# An antibody Fv against a clostridial HicA toxin

The target is HicA, the toxin of a toxin-antitoxin pair from Clostridia. The site combines a strand-and-loop stretch with a neighbouring, partly helical surface.

Target sequence: MGYTFTWDDIEKICRKLGMKKQGKTAVWKGVGPDGIKRTCVIHAKHKGNIGSGLAQKIATRELGFSSVEEMYNFLKAI

Starting Fv: VH: EVQLVESGGGLVKPGGSLKLSCAASGFTFSDNTMSWVRQTPEKRLEWVAMITDILNRKYYPDSVKGRFTISRDNAKNTLYLQMSSLRSEDTAMYYCARHDLQIDISYWGQGTLVTVSA VL: DIQMTQSPASQSASLGESVTITCLASQTVSNQLAWYQQKPGKSPQLLIYAASSLADGVPSRFSGSGSGTKFSFKISSLQAEDFVSYYCQQMGTNPRTFGGGTKLEIK

A model of the two together, with the target as the first chain:
């Protein structure tokens, strides 16, 4: 079963993590759930679901979740 | 004033178990990532456990993975380290540590001594 | 795991001199490196974070530089209280790891 996200969902996740938008840029910075400094770029102009490969990159490499599933569960607990 | 006070250290035989506690005060405990760091008799510093404030994610180096368990009780402002299958190389001063901005350690307790010997 | 190789293990110097301590990481840690001071009988205390930023209340004679895998820590105009031990730590990945330490001794 796939997990789907919109860019609005990613912004909600970043806000709940306590990340801060860097001025007027698309860049968000903060500390991930793994205690590591993280940077995430949010493409708010794009509507619809984020592709599964990009969602996995966002979850694990950019934000520091252990999996896309963990990120999805984190979103749903918001 | 931030205070971290460790307790529970002592002398234990190899293969034994010990549970360390760290009482925290002077800050909002649940907002901070916490760690245990040990210092060996040779003065080497080793990070041995971390628990994040978000999702309570736990991390360990390979040297203690499977033997040590970090936990926290936010209602009691207390951090714990459960140690099992202890070895002589686990002999060290164990420090409770608070991460500033969840990255670098800016506050350290006084330490509690664990001695593992036959 | 990232190995931190700190050198030298010990260093002798005189009051007023400058010393440099280095840490090499086995993989990049970006700028996520801290330097700690430890006085005898005390717990470590943070001096430098993010490779080059001074922690609050730390004298300007302490400085840090570097990024990626190679980092330096310098004490200028050594004072008597500076002849203690120093450690680097990376926090660019978990598990976090320390360098082996440098004991600074007065000549």
């Amino acid at each position: 079963m796939g997990y789907t996200f919109t860019w609005d969902d990613i912004e909600k996740i970043c806000r709940k993590l306590g990340m801060k938008k860097q001025g007027k840029t698309a860049v968000w910075k903060g500390v991930g759930p793994d205690g590591i400094k993280r940077t995430c770029v949010i493409h708010a102009k794009h509507k619809g679901n984020i592709g599964s490969g990009l969602a996995q990159k966002i979850a694990t490499r950019e934000l520091g979740f252990s999996s896309v599933e963990e990120m999805y569960n984190f979103l749903k607990a918001i | 004033e931030v205070q971290l006070v460790e307790s529970g250290g002592g002398l234990v035989k190899p293969g034994g178990s010990l549970k360390l506690s760290c009482a925290a005060s002077g800050f909002t405990f649940s907002d901070n990532t916490m760690s245990w760091v040990r210092q060996t008799p040779e003065k080497r510093l080793e990070w041995v456990a971390m628990i994040t404030d978000i999702l309570n994610r736990k991390y360990y180096p390979d040297s203690v993975k499977g033997r040590f368990t970090i936990s926290r009780d936010n209602a009691k402002n207390t951090l714990y380290l459960q140690m099992s299958s202890l070895r002589s190389e686990d002999t060290a001063m164990y420090y409770c540590a608070r991460h500033d901005l969840q990255i670098d350690i800016s506050y350290w307790g006084q330490g509690t001594l664990v001695t593992v010997s036959a | 795991d990232i190995q931190m190789t700190q050198s030298p293990a010990s260093q002798s110097a005189s009051l007023g001199e400058s010393v440099t301590i280095t840490c090499l990481a086995s993989q990049t840690v970006s700028n996520q490196l801290a330097w700690y001071q430890q006085k005898p009988g005390k717990s470590p205390q943070l001096l430098i974070y993010a490779a080059s930023s001074l922690a609050d209340g730390v004298p300007s004679r302490f400085s840090g530089s570097g990024s990626g895998t190679k980092f330096s820590f310098k004490i200028s105009s050594l004072q008597a209280e500076d002849f203690v031990s120093y450690y680097c730590q990376q926090m660019g990945t978990n598990p976090r790891t320390f360098g082996g330490g440098t004991k600074l001794e007065i000549k």

Numbering runs sequentially along each chain. All structures and binding outcomes here are computed predictions, not measurements.

At the start, heavy-chain T52, light-chain N94 and light-chain R96 hydrogen-bond to the target backbone at P33, D34 and G35, respectively. Heavy-chain I54 and L55 lie against the target's F74.

## Charged residues around the site

From what the model says, heavy-chain R57->K likely enhances binding. Lysine keeps the salt bridge to the target's E70, packs against that residue and adds a hydrogen bond to S66, although heavy-chain L55 loses contact with P33. The slimmer side chain may fit this edge better. This variant becomes the running best.

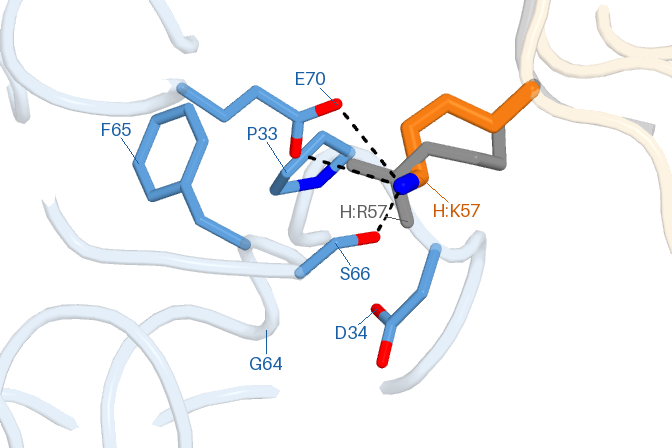
Heavy-chain R57->K, with the old side chain gray, the new one orange and target residues, including S66 and E70, blue. These views use one predicted model apiece and draw its polar contacts as dashes; the description keeps to bonds found in a majority of the models.

Should heavy-chain I103->K + light-chain N94->D be adopted, the target is expected to be held far more weakly. No reliable pose emerges, and both edits are dropped. I103 has no stable contact in the running best, whereas N94 bonds to the target's D34 backbone and touches I36. Aspartate lacks asparagine's hydrogen-bond donor and could repel D34, but either edit may be responsible.

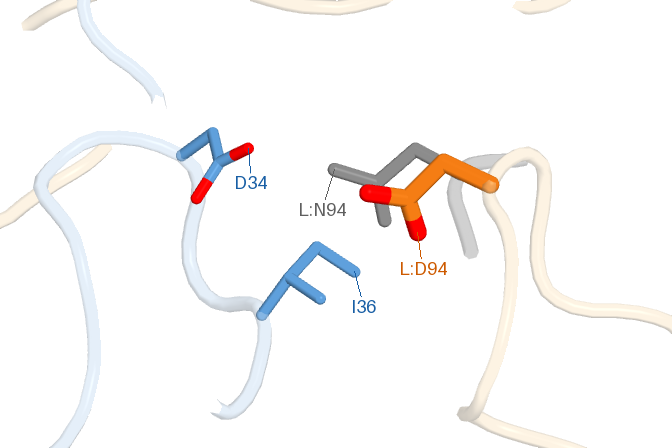
Light-chain N94->D, overlaid on the earlier pose beside the target's D34 and I36.

Note re light-chain Q32->L: weakens predicted affinity. Both side chains rest against the target's K37, but leucine offers its charged tip no polar partner, a plausible cost. Q32 stays.

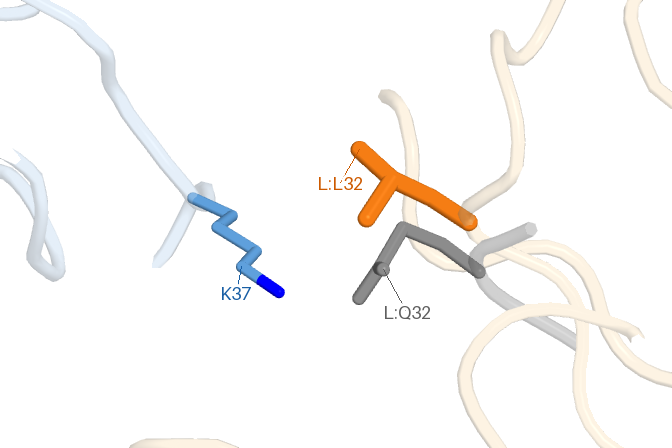
Light-chain Q32->L beside the target's K37.

## CDR-H2 and CDR-L3

By the model's account, heavy-chain I54->D + L55->M + K57->R with light-chain N94->S likely diminishes binding greatly. The model cannot place this variant confidently, and it is discarded. I54 and L55 normally cover the target's L17, F65 and F74, an oily patch where aspartate would be costly to bury. The contacts of K57 and N94 are also at stake, so no single cause stands out.

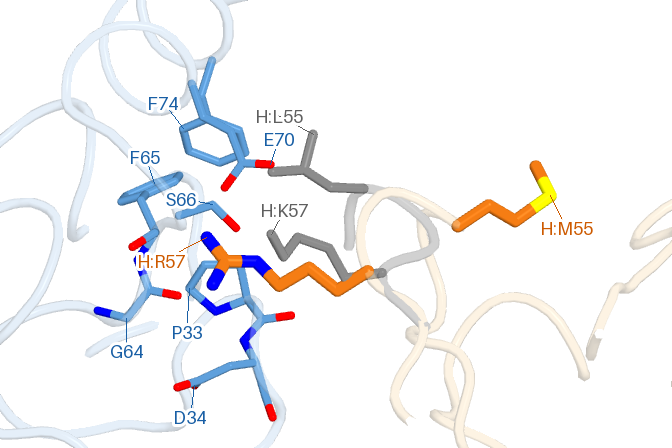
Heavy-chain K57->R + L55->M, overlaid on the earlier pose near the target's F65, E70 and F74.

With heavy-chain M50->K + light-chain M91->L, the target is predicted to be held much more weakly. No dependable pose results, and both methionines stay. M50 only grazes the target's D34 and G35, and M91 grazes I36. These slight contacts do not explain the loss; the methionines may support the binder's own loops.

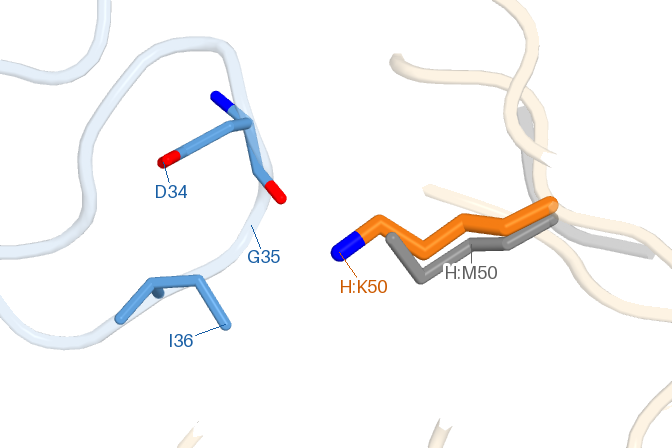
Heavy-chain M50->K, overlaid on the earlier pose near the target's D34, G35 and I36.

Note re heavy-chain L55->I: sharply weakens predicted affinity. Leucine nestles against the target's F65, E70 and F74, while its isomer yields no trustworthy pose. Isoleucine branches closer to the backbone, so shape seems to matter here beyond hydrophobicity. L55 stays.

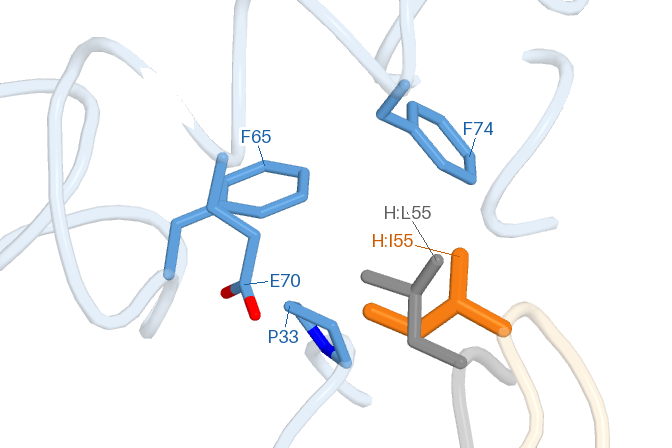
Heavy-chain L55->I near the target's F65, E70 and F74.

The model suggests that light-chain N94->R greatly diminishes binding. The complex has no convincing pose, even though arginine might seem a natural partner for the target's acidic D34. Asparagine bonds to that residue's backbone, a job that probably calls for a compact side chain. N94 stays.

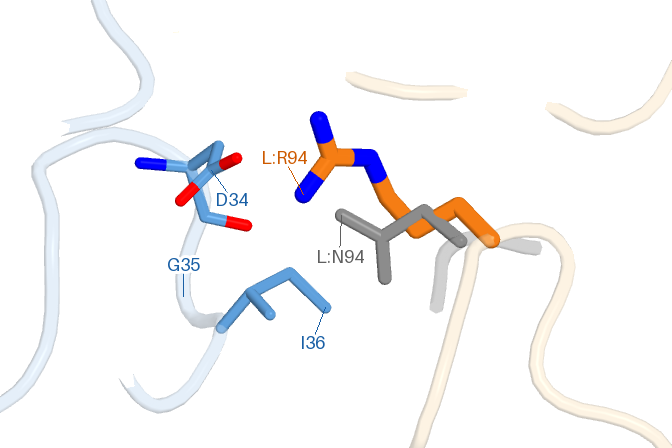
Light-chain N94->R, overlaid on the earlier pose near the target's D34, G35 and I36.

## The stretch from V31 to K37

Should heavy-chain T33->I + I103->V be adopted, the target is expected to be held more tightly. I33 brushes the target's V31 and G35, where threonine has no stable contact. Position 103 has none before or after. A little extra nonpolar surface may help, but the contacts explain little and neither edit can claim the gain alone. Both enter the running best.

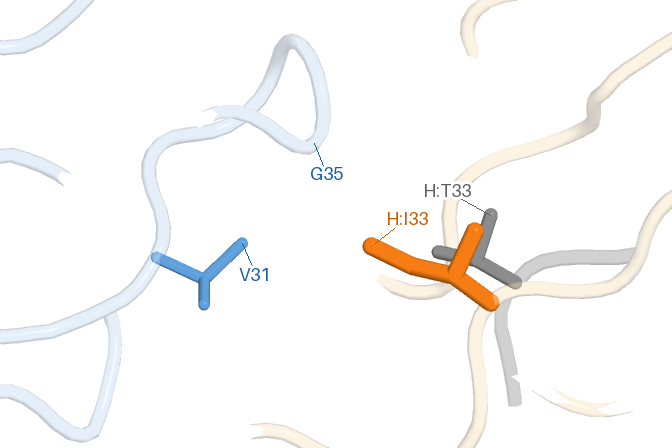
Heavy-chain T33->I near the target's V31 and G35.

Note re heavy-chain L101->D with light-chain Q32->D + T93->A + R96->K: improves predicted affinity. Light-chain D32 turns simple packing against the target's K37 into a salt bridge, K96 preserves the bond to the G35 backbone, and A93 grazes I36 as threonine does. Heavy-chain D101 largely withdraws from the target's V31, while V103 now packs there. The new charge pair is an appealing explanation, though it is not isolated. All four edits carry forward.

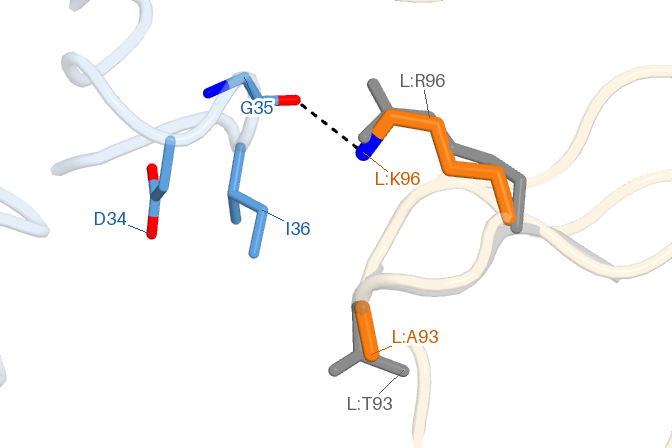
Light-chain R96->K + T93->A near the target's D34, G35 and I36.

According to the model, heavy-chain D101->Y + light-chain K96->I likely diminishes binding severely. The pose becomes uncertain, and the pair is dropped. Isoleucine's side chain cannot donate the hydrogen bond that arginine and lysine both make to the target's G35. Tyrosine also adds bulk where D101 just skims V31, so either could contribute.

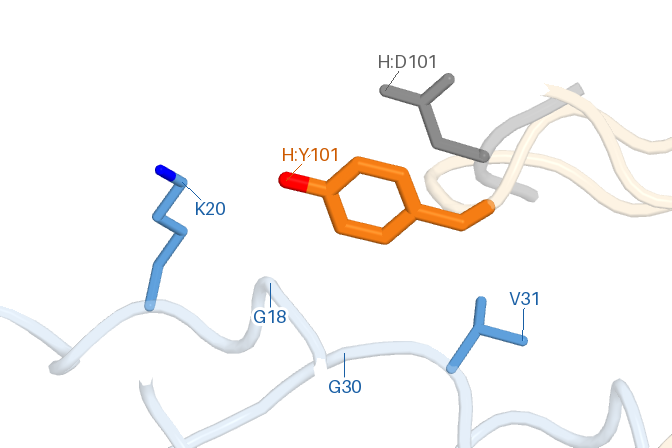
Heavy-chain D101->Y near the target's K20, G30 and V31.

If light-chain N31->L + D32->F + A50->S + G92->S is adopted, the predicted hold on the target is weaker. F32 still packs against the target's K37, and heavy-chain Q102 joins it, but the salt bridge is gone. Position 31 loses its faint touch on K37, while the serines keep marginal contacts with K37 and I36. The result fits a preference for polarity at 32, without proving it. The running best stands.

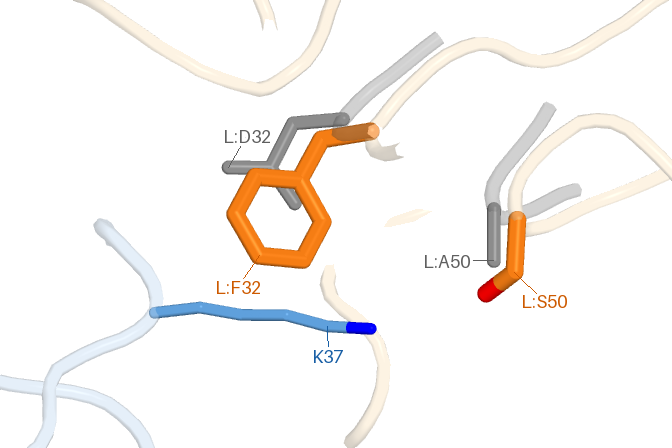
Light-chain D32->F + A50->S beside the target's K37.

Note re heavy-chain T52->K + V103->E: greatly weakens predicted affinity. No credible pose is found, and neither edit is kept. T52 sits against the target's P33 and D34 and bonds to the P33 backbone, while V103 now contacts V31 and K37. Long, charged replacements may be hard to fit into such close quarters.

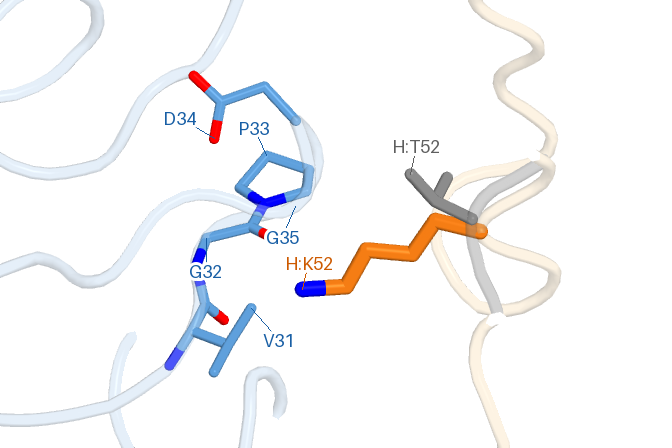
Heavy-chain T52->K, overlaid on the earlier pose near the target's P33, D34 and G35.

From what the model says, heavy-chain V103->Y with light-chain N31->D + G92->W + K96->Q likely reduces binding substantially. The variant has no well-defined pose and is set aside. Large rings replace small residues beside the target's V31 and I36, and the side chain bonding to G35 becomes shorter and neutral. Crowding or loss of that bond could be at work, and the effect of D31 cannot be separated.

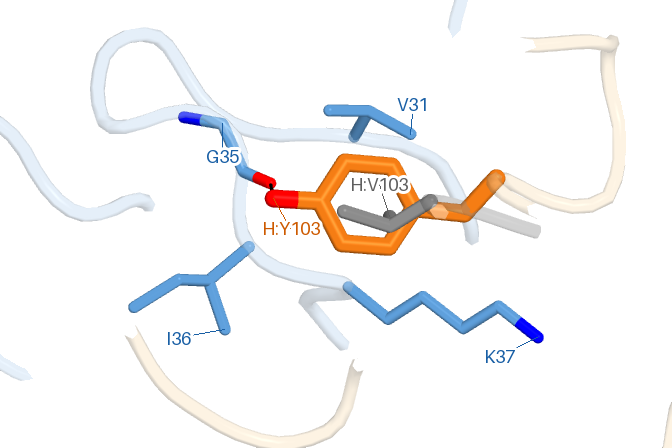
Heavy-chain V103->Y near the target's V31, G35, I36 and K37.

## The rim and neighbouring loop residues

Should light-chain A50->Y be adopted, the target is expected to be held more weakly. Alanine hardly reaches the target's K37, whereas tyrosine packs against it and forms a hydrogen bond. The added contacts do not account for the decline, though the ring might disturb how K37 meets light-chain D32. A50 stays.

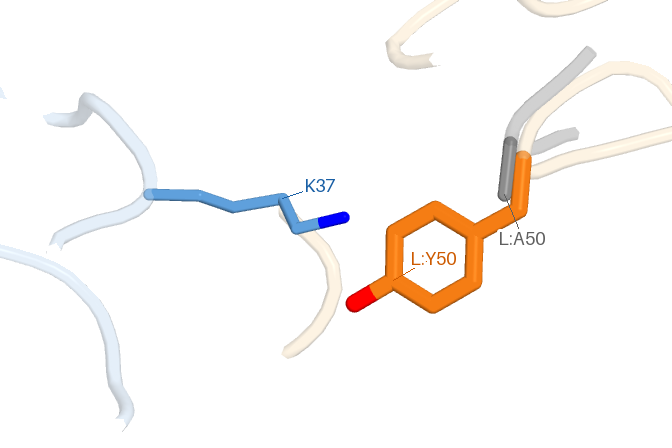
Light-chain A50->Y beside the target's K37.

Note re heavy-chain D53->N + H99->A: improves predicted affinity. Neither position has a lasting target contact before or after, so any benefit is presumably indirect, perhaps through the shape or charge of CDR-H2 and CDR-H3. The pair joins the running best.

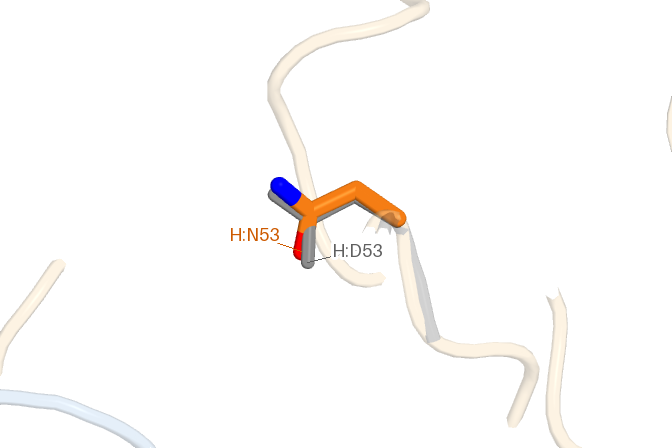
Heavy-chain D53->N, with no target residue close enough to be drawn.

The model indicates that heavy-chain L55->I with light-chain N31->D + D32->G + N94->L greatly diminishes binding. No reliable pose remains, and the edits are dropped. L55->I is already damaging alone in an earlier variant. Here the side chains that pair with the target's K37 and bond to its D34 backbone are removed as well.

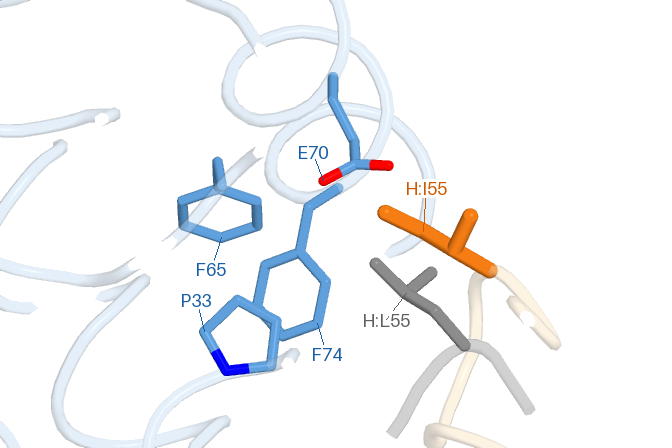
Heavy-chain L55->I near the target's P33, F65, E70 and F74.

## The interface as a whole

The best design overall is the variant that adds heavy-chain D53->N + H99->A. It also carries heavy-chain T33->I + R57->K + L101->D + I103->V and light-chain Q32->D + T93->A + R96->K. Its modelled interface is confident, and it is predicted to bind far better than the start.

Final Fv: VH: EVQLVESGGGLVKPGGSLKLSCAASGFTFSDNIMSWVRQTPEKRLEWVAMITNILNKKYYPDSVKGRFTISRDNAKNTLYLQMSSLRSEDTAMYYCARADDQVDISYWGQGTLVTVSA VL: DIQMTQSPASQSASLGESVTITCLASQTVSNDLAWYQQKPGKSPQLLIYAASSLADGVPSRFSGSGSGTKFSFKISSLQAEDFVSYYCQQMGANPKTFGGGTKLEIK

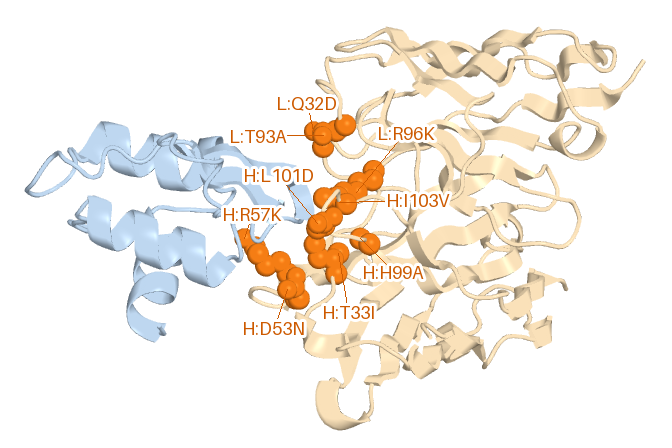
The whole final complex, with the target pale blue, the binder pale orange and side chains that differ from the start as orange spheres.

The predictions favor hydrogen-bond partners for the target's P33 to G35 backbone: compact heavy-chain T52 and light-chain N94, and a long, basic donor at light-chain 96. They favor aliphatic heavy-chain I54 and L55 over the target's L17, F65 and F74, and a small hydrophobic residue at heavy-chain 103 against V31. Complementary charges flank these contacts, with heavy-chain K57 meeting the target's E70 and light-chain D32 meeting K37, which also bonds to heavy-chain Q102.

The clearest things to avoid, each tested alone, are isoleucine at heavy-chain 55 and, on the light chain, arginine at 94, leucine at 32 and tyrosine at 50. Combined edits also caution against bulk or charge at heavy-chain 52 and 103. The predictions favor a close, chemically matched fit over simply adding contacts.